# Side-chain swaps in a nanobody against a DUF1330 protein

A glutamate projects from a helix of the target, a bacterial DUF1330 domain-containing protein, and all three binding loops (CDRs) of the starting nanobody gather around it. Every complex described here is a computed model, and every binding outcome is a prediction rather than a measurement.

Target sequence: MAVYLIADVKVTDDAWISDYATNVHDIVHNHGGKYLSRSGNITTIEGEELGTTLLALLEFPSAEAVQAFVNDPAYAKYRQARQAGSISRFHIIDDTDAAGTIPYLPKG

Starting nanobody: QVQLVESGGGLVQAGGSLRLSCAASGSDVSKYLVGWYRQAPGKERELVAAIYRDGSINYADSVKGRFTISRDNAKNTVYLQMNSLKPEDTAVYYCNFMDVSSPRNIFDAEHYWGKGTPVTVSS

Backbone model:
């Protein structure tokens, strides 16, 4: 089972970015997570543009692992700096299929 | 009220072993994400090892292959077996229980911490 963290980050102040980008991925890794993407190369192919700076996609082994990561004391200063310098929206989804028609995913 | 009491720390020569224990009272260990953290002087606390509620385990890269976390639900106790100790493992080791039952407050999960048990690894 896997869960995905979708991070939508609209940067309002860029002073925090270098330290965050350099250090946070190791903290993610210590909780069993990994970045699948961390990209500002966003192309809108349908609908309204997101109006954001960057999307990150992370994979974790469980929602508990995400919760452990975001509450890790080593992450606290990076989290606070990001929250002060951005408009961030973080979402977790699982690996299920809401319709229950994809053979290799459980129905969710 | 959850209370955690660590024991088993001390002074050990490099290459030696220690077994840390964390005795819990006030709630069952099985209800929490449980783990060991450590903090060297002047540094942030860092994760060493964790057991998730589903029984899966994760280790920090710096301790993989040398440390083993375990729990005994009947004794309400969490252990950290530390082998092949290095001077870099010198720290105060803390037991942590994280309440992960409330998805609405994922960023403000309640932690319970012990007082810590110091470990010194001499060369």
């Amino acid at each position: 089972m896997a869960v995905y963290l979708i991070a939508d980050v609209k940067v309002t102040d860029d002073a925090w970015i270098s330290d965050y980008a350099t250090n946070v991925h190791d903290i993610v890794h210590n909780h069993g997570g990994k970045y699948l993407s961390r990209s500002g190369n966003i192309t809108t192919i349908e609908g309204e543009e997101l109006g954001t700076t960057l999307l990150a996609l992370l994979e974790f082994p469980s929602a508990e692992a995400v919760q452990a990561f975001v509450n890790d004391p080593a992450y606290a200063k990076y989290r606070q700096a990001r929250q002060a310098g951005s408009i961030s929206r973080f979402h977790i989804i699982d690996d299920t299929d809401a319709a229950g028609t994809i053979p290799y995913l459980p129905k969710g | 009220q959850v209370q955690l009491v660590e024991s088993g720390g001390g002074l050990v020569q490099a290459g030696g072993s220690l077994r840390l224990s964390c005795a819990a009272s006030g709630s069952d260990v099985s209800k929490y994400l449980v783990g060991w953290y450590r903090q060297a002087p002047g540094k942030e606390r860092e994760l060493v090892a964790a057991i998730y509620r589903d029984g899966s385990i994760n280790y920090a890269d710096s301790v993989k292959g040398r440390f083993t976390i375990s729990r005994d639900n009947a004794k309400n106790t969490v252990y950290l077996q530390m082998n092949s100790l290095k001077p870099e493992d010198t720290a105060v080791y803390y037991c942590n229980f994280m309440d992960v039952s409330s998805p609405r407050n994922i960023f403000d999960a309640e932690h319970y911490w012990g007082k810590g048990t110091p470990v010194t690894v001499s060369s």

Numbering runs sequentially along each chain, not by an antibody scheme. Target residues are always identified as such, and all others belong to the binder.

The glutamate is target Glu64, which touches Leu33, Tyr52, Arg53 and Val100. CDR2 also reaches target Asn30 and His31, while CDR3 extends across target Gln67, Val70, Asn71 and Arg79. Each trial is compared with the current lead, initially the starting nanobody.

## Trial 1: Tyr52 to Asn

What happens to binding if we swap Tyr52 to Asn? Predicted binding stays put, and the swap is not kept.

In CDR2, the tyrosine rests against target Glu64 and Ala65. The smaller asparagine only grazes these and target Ser62. Asn58 loses its hydrogen bond to target Asn30, but Ala60 and the Asp61 backbone pick up that residue, which may compensate.

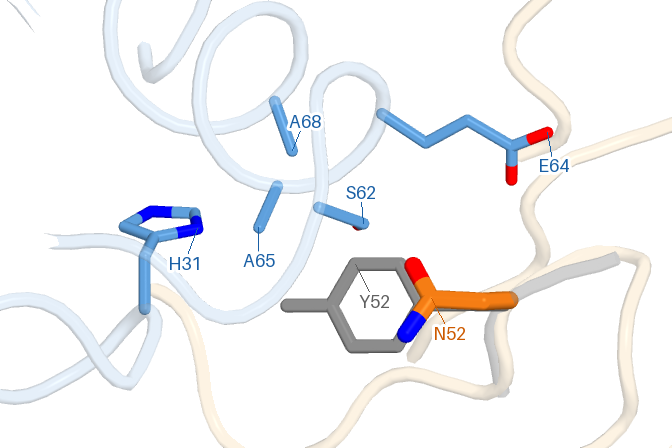
Tyr52 to Asn, with the old side chain gray, the new one orange, and target residues including Ser62, Glu64 and Ala65 blue. In every panel, a dashed line is a polar contact in that particular model; the text goes by what most predictions agree on, which may be fewer bonds.

## Trial 2: Val100 to Leu, Phe107 to Leu

Would Val100 to Leu with Phe107 to Leu be a gain or a loss? Neither, by prediction, so the current lead stands.

Both swaps lie in CDR3. Leu100 meets target Glu64 and Gln67 as valine does. Leu107 holds on to target Val70 but gives up the packing and backbone hydrogen bond with target Arg79. Staying hydrophobic may be enough in this setting.

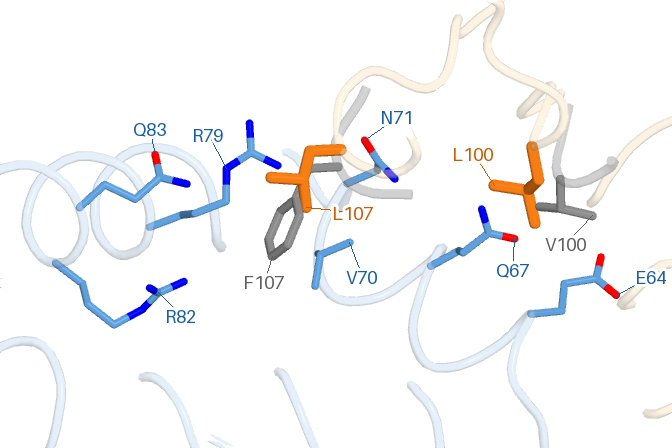
Phe107 to Leu and Val100 to Leu, with target Glu64, Gln67, Val70 and Arg79.

## Trial 3: Asn58 to Leu, Asp108 to Ser

If only improvements qualify, does Asn58 to Leu with Asp108 to Ser make the cut? It doesn't; predicted binding goes down.

Asn58 in CDR2 hydrogen-bonds to the backbone of target Asn30 and leans on target His31, whereas Asp108 in CDR3 only brushes target Asn71. The variant cannot be placed reliably on the target, so its contacts are unknown. Leucine's inability to form that hydrogen bond is a plausible cause, though neither swap is tested alone.

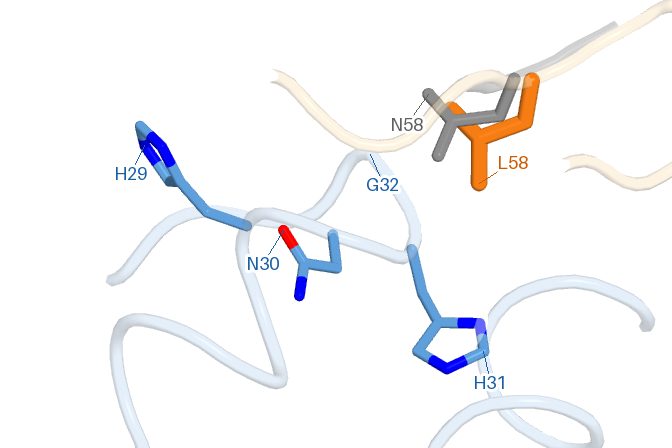
Asn58 to Leu, with target His29, Asn30, His31 and Gly32.

## Trial 4: Asn105 to Gly, Phe107 to Met, Ala109 to Val

Does combining Asn105 to Gly, Phe107 to Met and Ala109 to Val outperform the current lead? No; predicted binding is on par.

Within CDR3, position 105 has no lasting contact either way. Flexible, nonpolar methionine covers target Val70 and Arg79 as phenylalanine does, without the backbone hydrogen bond to the arginine. Val109 keeps target Gln67 and trades a backbone hydrogen bond to target Asn71 for packing.

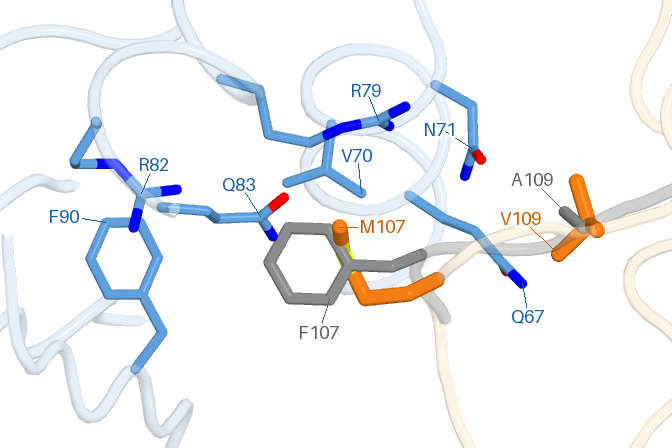
Phe107 to Met and Ala109 to Val, with target Gln67, Val70, Asn71 and Arg79.

## Trial 5: Val100 to Leu

What does Val100 to Leu do on its own? Modelled binding holds level, and valine stays.

Either side chain lies against target Glu64 and Gln67. Ile106 gains a contact with target Val70, but the extra carbon at position 100 brings no evident benefit.

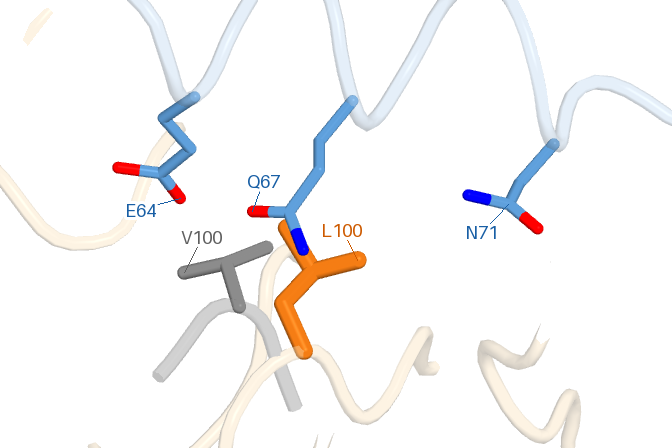
Val100 to Leu, with target Glu64, Gln67 and Asn71.

## Trial 6: Leu33 to Ile

Is Leu33 to Ile a gain or a loss? A predicted gain, and this variant becomes the current lead.

In CDR1, leucine touches target Glu64 and Ala68. Isoleucine keeps only the glutamate, and Val100 loses its own contact with that residue. These losses do not explain the improvement. Isoleucine branches closer to the backbone, which may suit the local fold.

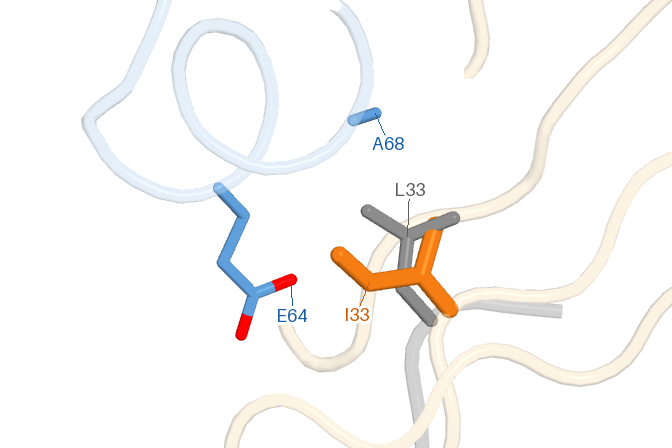
Leu33 to Ile, with target Glu64 and Ala68.

## Trial 7: Val34 to Ile, Asp99 to Glu

Does Val34 to Ile with Asp99 to Glu qualify as an improvement? It does; predicted binding goes up, and both swaps are carried forward.

Neither position 34 in CDR1 nor position 99 in CDR3 touches the target consistently, before or after. Elsewhere, Asn58 gains a hydrogen bond to the backbone of target Gly32, and Met98 settles against target Gln67. One or both of the longer side chains may be adjusting the loops indirectly.

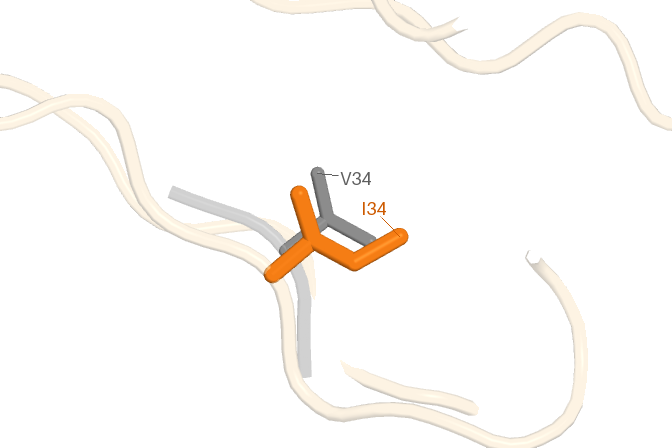
Val34 to Ile, with no target residue near enough to draw.

## Trial 8: Tyr52 to Asp, Asn58 to Tyr, Tyr59 to Val

Is it fair to say that Tyr52 to Asp, Asn58 to Tyr and Tyr59 to Val together beat the current lead? No; the variant is predicted to fall far short.

No dependable binding arrangement emerges for these CDR2 swaps. Aspartate would put a negative charge where the ring meets target Glu64 and Ala65. A bulky Tyr58 would probably forfeit the hydrogen bonds to the backbone of target Asn30 and Gly32. Tyr59 only skims target Asn30, but the three effects cannot be separated.

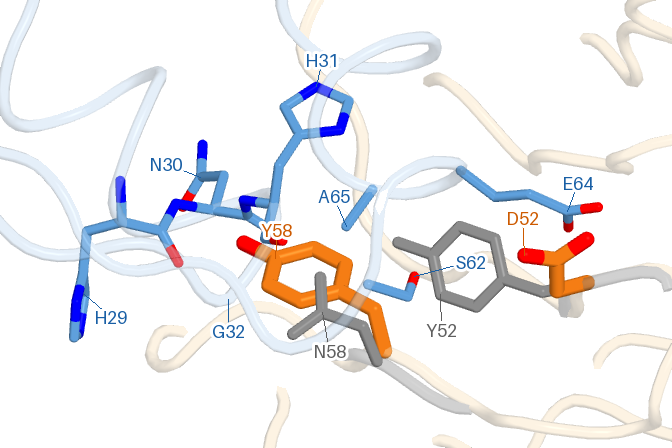
Tyr52 to Asp and Asn58 to Tyr, laid onto the earlier design's pose, with target Asn30, His31, Gly32, Glu64 and Ala65.

## Trial 9: Tyr52 to Trp

How does binding respond if we swap Tyr52 to Trp? It drops sharply in the prediction, so tyrosine stays.

Tryptophan still covers target Glu64 and Ala65 and even adds a hydrogen bond to the glutamate's backbone. However, Asn58 loses its bond to target Gly32. The larger ring may nudge CDR2 out of position, though the contacts hardly account for so large a drop.

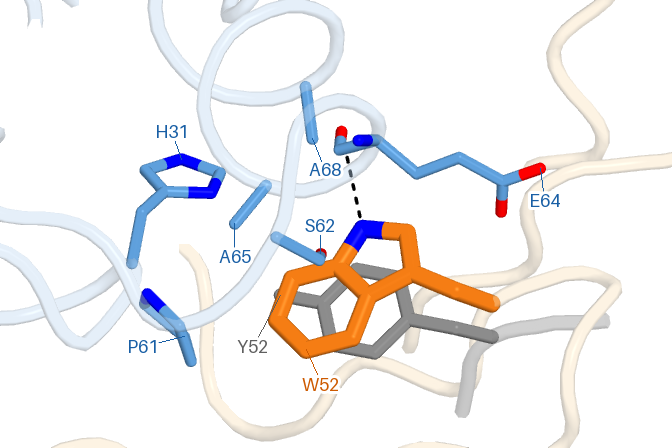
Tyr52 to Trp, with target His31, Glu64, Ala65 and Ala68.

## Trial 10: Tyr52 to Phe, Val100 to Ile, Pro103 to Arg

Would Tyr52 to Phe, Val100 to Ile and Pro103 to Arg add up to a gain or a loss? A large predicted loss, and none is kept.

Phe52 retains target Glu64 and Ala65, Ile100 retains target Gln67, and position 103 has no regular partner either way. Met98 slips off target Gln67. Removing the tyrosine hydroxyl or a proline that stiffens CDR3 could matter, but the contacts do not identify a cause.

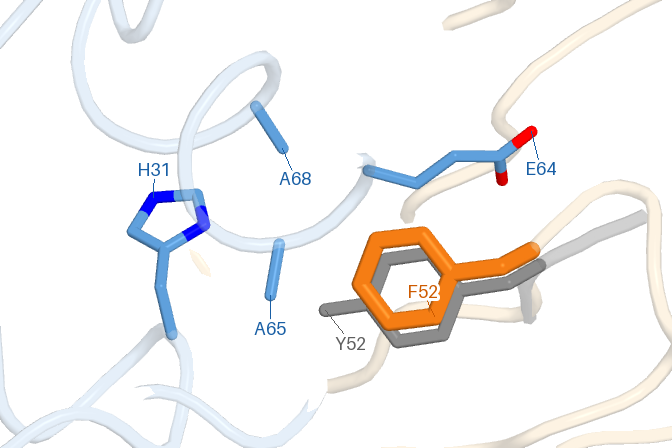
Tyr52 to Phe, with target His31, Glu64, Ala65 and Ala68.

## Trial 11: Tyr59 to Phe

With room only for improvements, does Tyr59 to Phe earn a place? It doesn't; predicted binding is flat.

Either ring makes only glancing contact with target Asn30, so the hydroxyl seems to contribute little at this edge of CDR2.

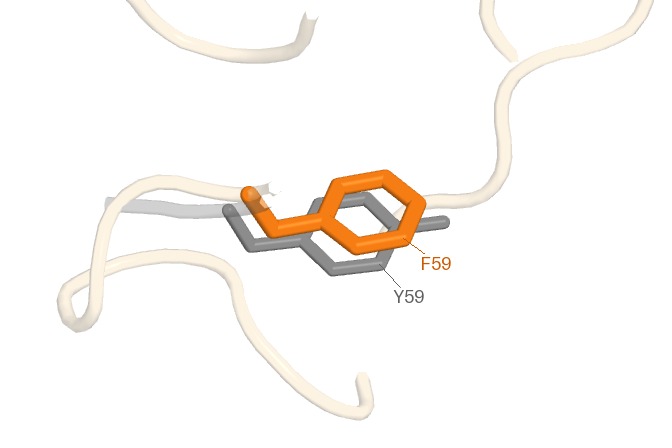
Tyr59 to Phe, with no target residue close enough to show.

## Trial 12: Arg53 to Tyr

Does the Arg53 to Tyr variant outperform the current lead? No; it is predicted to underperform by a wide margin.

Arg53 in CDR2 lies along target Glu64, forming both a salt bridge and a backbone hydrogen bond. With tyrosine, the model finds no convincing placement for the binder. A neutral ring cannot replace the charge pairing, which is the likely problem.

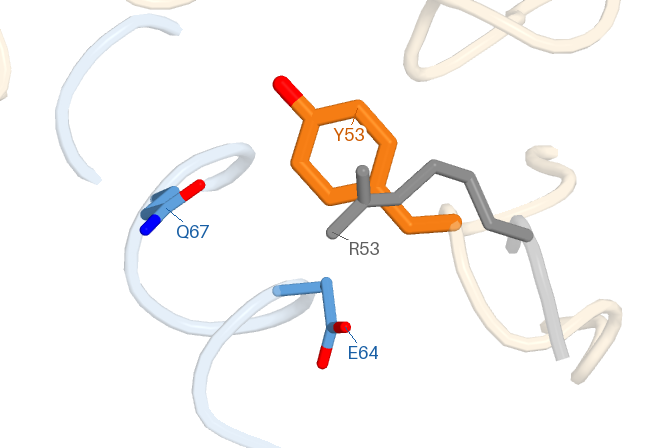
Arg53 to Tyr, with target Glu64 and Gln67.

## Trial 13: Asp28 to Ser, Glu99 to Asp, Val100 to Leu

What happens when Asp28 to Ser, Glu99 to Asp and Val100 to Leu arrive together? Predicted binding decreases, and the current lead is unchanged.

Positions 28, in CDR1, and 99 have no stable contacts, and Leu100 keeps target Gln67. The surroundings shift, however. Leu47 and Tyr52 gain target Asn30 and His31 respectively, while Asn58, Met98 and His111 each give up a contact. Asp54 also nears target Glu64, where like charges may repel. Undoing the earlier swap at 99 could contribute, but it is not isolated here.

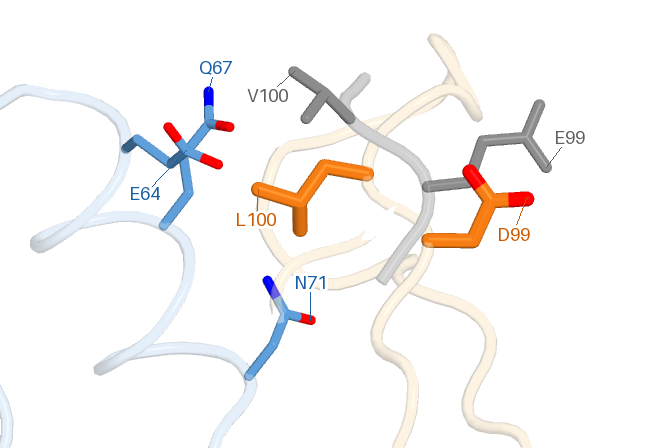
Val100 to Leu and Glu99 to Asp, with target Glu64, Gln67 and Asn71.

## Trial 14: Val100 to Ile, Ser101 to Thr

Is Val100 to Ile with Ser101 to Thr a gain or a loss? A predicted loss, so both are set aside.

Isoleucine meets target Gln67 as valine does, and position 101 has no persistent contact in either form. Asn58 loses its hydrogen bond to target Gly32. Added bulk in CDR3 might alter how the binder sits, but the contacts offer little explanation.

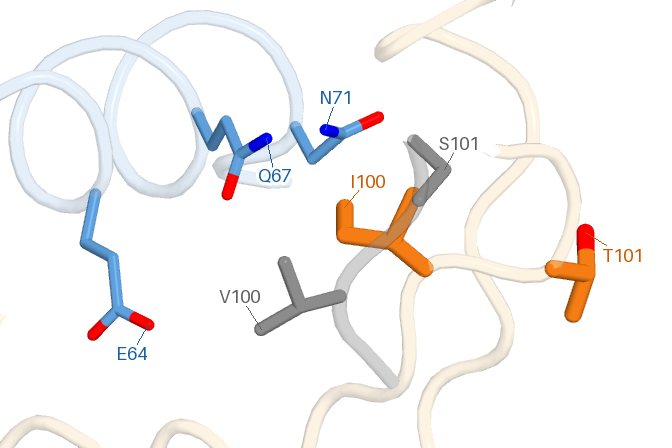
Val100 to Ile and Ser101 to Thr, with target Glu64, Gln67 and Asn71.

## Trial 15: Ile33 to Leu, Val100 to Leu, Phe107 to Leu

Do Ile33 to Leu, Val100 to Leu and Phe107 to Leu qualify as an improvement? They don't; predicted binding falls steeply.

Leu33 regains target Ala68 and Leu100 adds target Glu64, but Leu107 lets go of target Arg79. Met98 and His111 lose packing against target Gln67 and Asn71 respectively, while Tyr37, Leu47 and Tyr52 gain contacts. The swaps at 100 and 107 are neutral in trial 2, so undoing Ile33, or combining these swaps in the newer background, probably explains the difference.

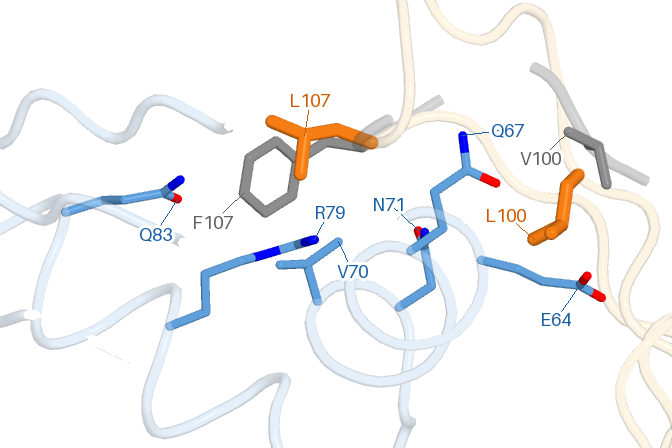
Phe107 to Leu and Val100 to Leu, with target Glu64, Gln67, Val70 and Arg79.

## Trial 16: Ile57 to Thr, Tyr59 to Glu, Asp108 to Asn

Does a variant with Ile57 to Thr, Tyr59 to Glu and Asp108 to Asn outperform the current lead? Yes, it is predicted to, and all three swaps are carried forward.

In CDR2, position 57 remains off the interface and Glu59 drops a faint contact with target Asn30. In CDR3, Asn108 just reaches target Asn71. The contacts leave the gain unexplained. Asn58 again loses its bond to target Gly32, so that bond appears dispensable.

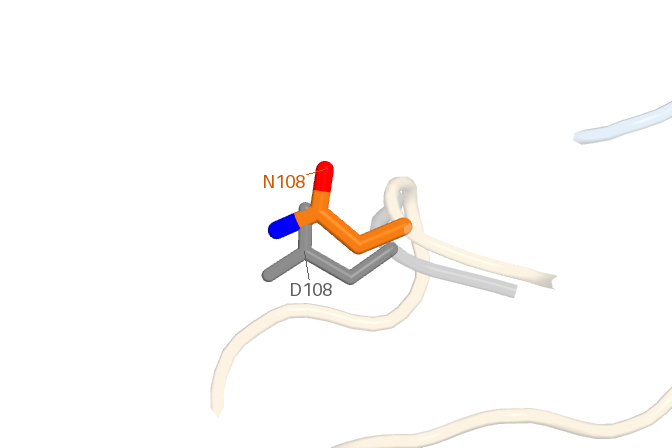
Asp108 to Asn, with no target residue within drawing range.

## Trial 17: Arg53 to Leu, Phe107 to Ile

What do Arg53 to Leu and Phe107 to Ile do to binding? It weakens greatly in the prediction, and neither is kept.

Leu53 preserves the packing and backbone hydrogen bond with target Glu64 but cannot form the salt bridge, and acidic Asp54 now sits near that glutamate. Ile107 keeps target Arg79 but loses target Val70. Val100 leaves target Gln67, while Asn108 gains a backbone hydrogen bond to target Asn71. Read with trial 12, this points to the missing positive charge, although Ile107 may share the blame.

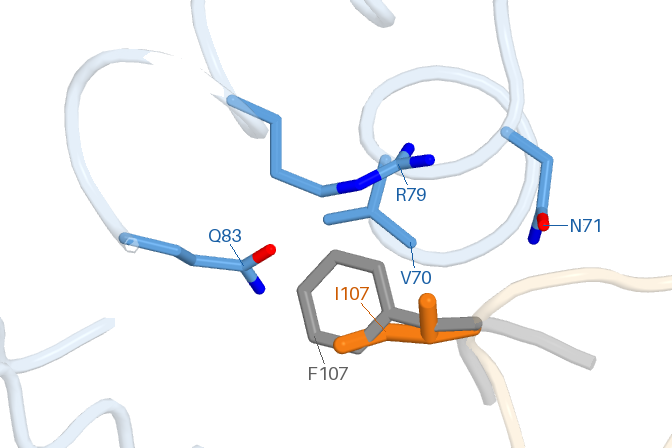
Phe107 to Ile, with target Val70, Asn71, Arg79 and Gln83.

## Trial 18: Phe107 to Tyr, His111 to Asp

Would Phe107 to Tyr with His111 to Asp be a gain or a loss? A predicted gain, and the pair joins the current lead.

Tyr107 keeps an aromatic ring against target Val70 and Arg79. Asp111 gives up histidine's packing and hydrogen bond with target Asn71. CDR3 appears to resettle: Glu99 and Ser101 gain backbone hydrogen bonds to target Gln67, Val100 moves from that residue to target Glu64, and Met98 and Ala109 release target Ala68 and Asn71 respectively. The new bonds may explain the gain, but neither swap can take sole credit.

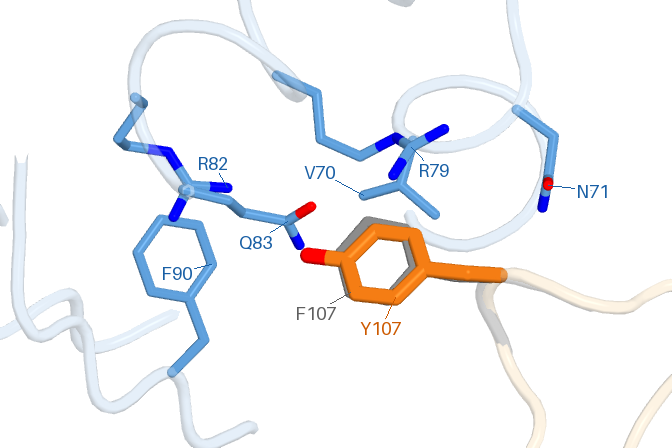
Phe107 to Tyr, with target Val70, Arg79, Arg82, Gln83 and Phe90.

## The resulting design

The trial 18 variant is the best overall and is predicted to bind far better than the start. It carries Leu33 to Ile, Val34 to Ile, Ile57 to Thr, Tyr59 to Glu, Asp99 to Glu, Phe107 to Tyr, Asp108 to Asn and His111 to Asp.

Final sequence: QVQLVESGGGLVQAGGSLRLSCAASGSDVSKYIIGWYRQAPGKERELVAAIYRDGSTNEADSVKGRFTISRDNAKNTVYLQMNSLKPEDTAVYYCNFMEVSSPRNIYNAEDYWGKGTPVTVSS

Its interface is modelled with confidence and extends into the framework, where Glu44 forms a salt bridge with target Lys77, Asp61 hydrogen-bonds to target His29, and Trp113 rests on target Pro73.

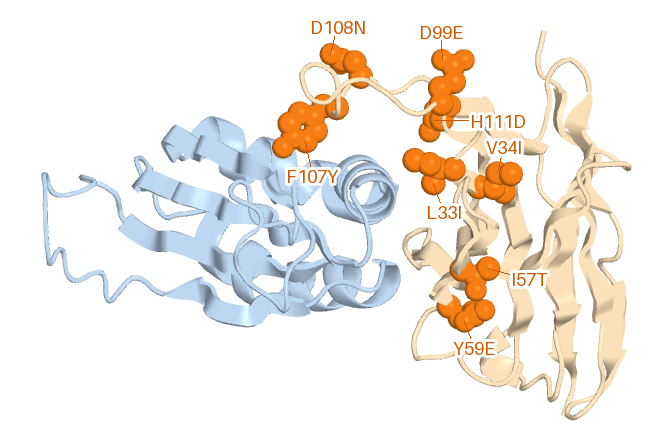
The whole final complex, with the target pale blue, the binder pale orange, and side chains that differ from the start as orange spheres.

## What this target wants from a binder

Around target Glu64, the predictions favor positively charged Arg53, branched Ile33 and Tyr52. Asparagine is tolerated at 52 in the starting design, whereas tryptophan is costly in a later one. Beside target Asn30 and His31, they favor keeping Asn58, a compact side chain that can hydrogen-bond to the target's backbone.

In CDR3, they favor Met98, Val100 and Ile106 lying along the target helix, hydrogen bonds to target Gln67, and a side chain at 107 that spans target Val70 and Arg79. Tyrosine fills that role in the best design, paired with Asp111. The swaps at 34, 57, 59, 99 and 108 are supported only in their tested groups.

The predictions argue against removing the charge at 53 or replacing Asn58 with a bulkier residue, and no variant that enlarges Val100 comes out ahead. Extra contacts alone are a poor guide: the predictions favor changes that leave the pairing of Arg53 with target Glu64 intact while adjusting the loops around it.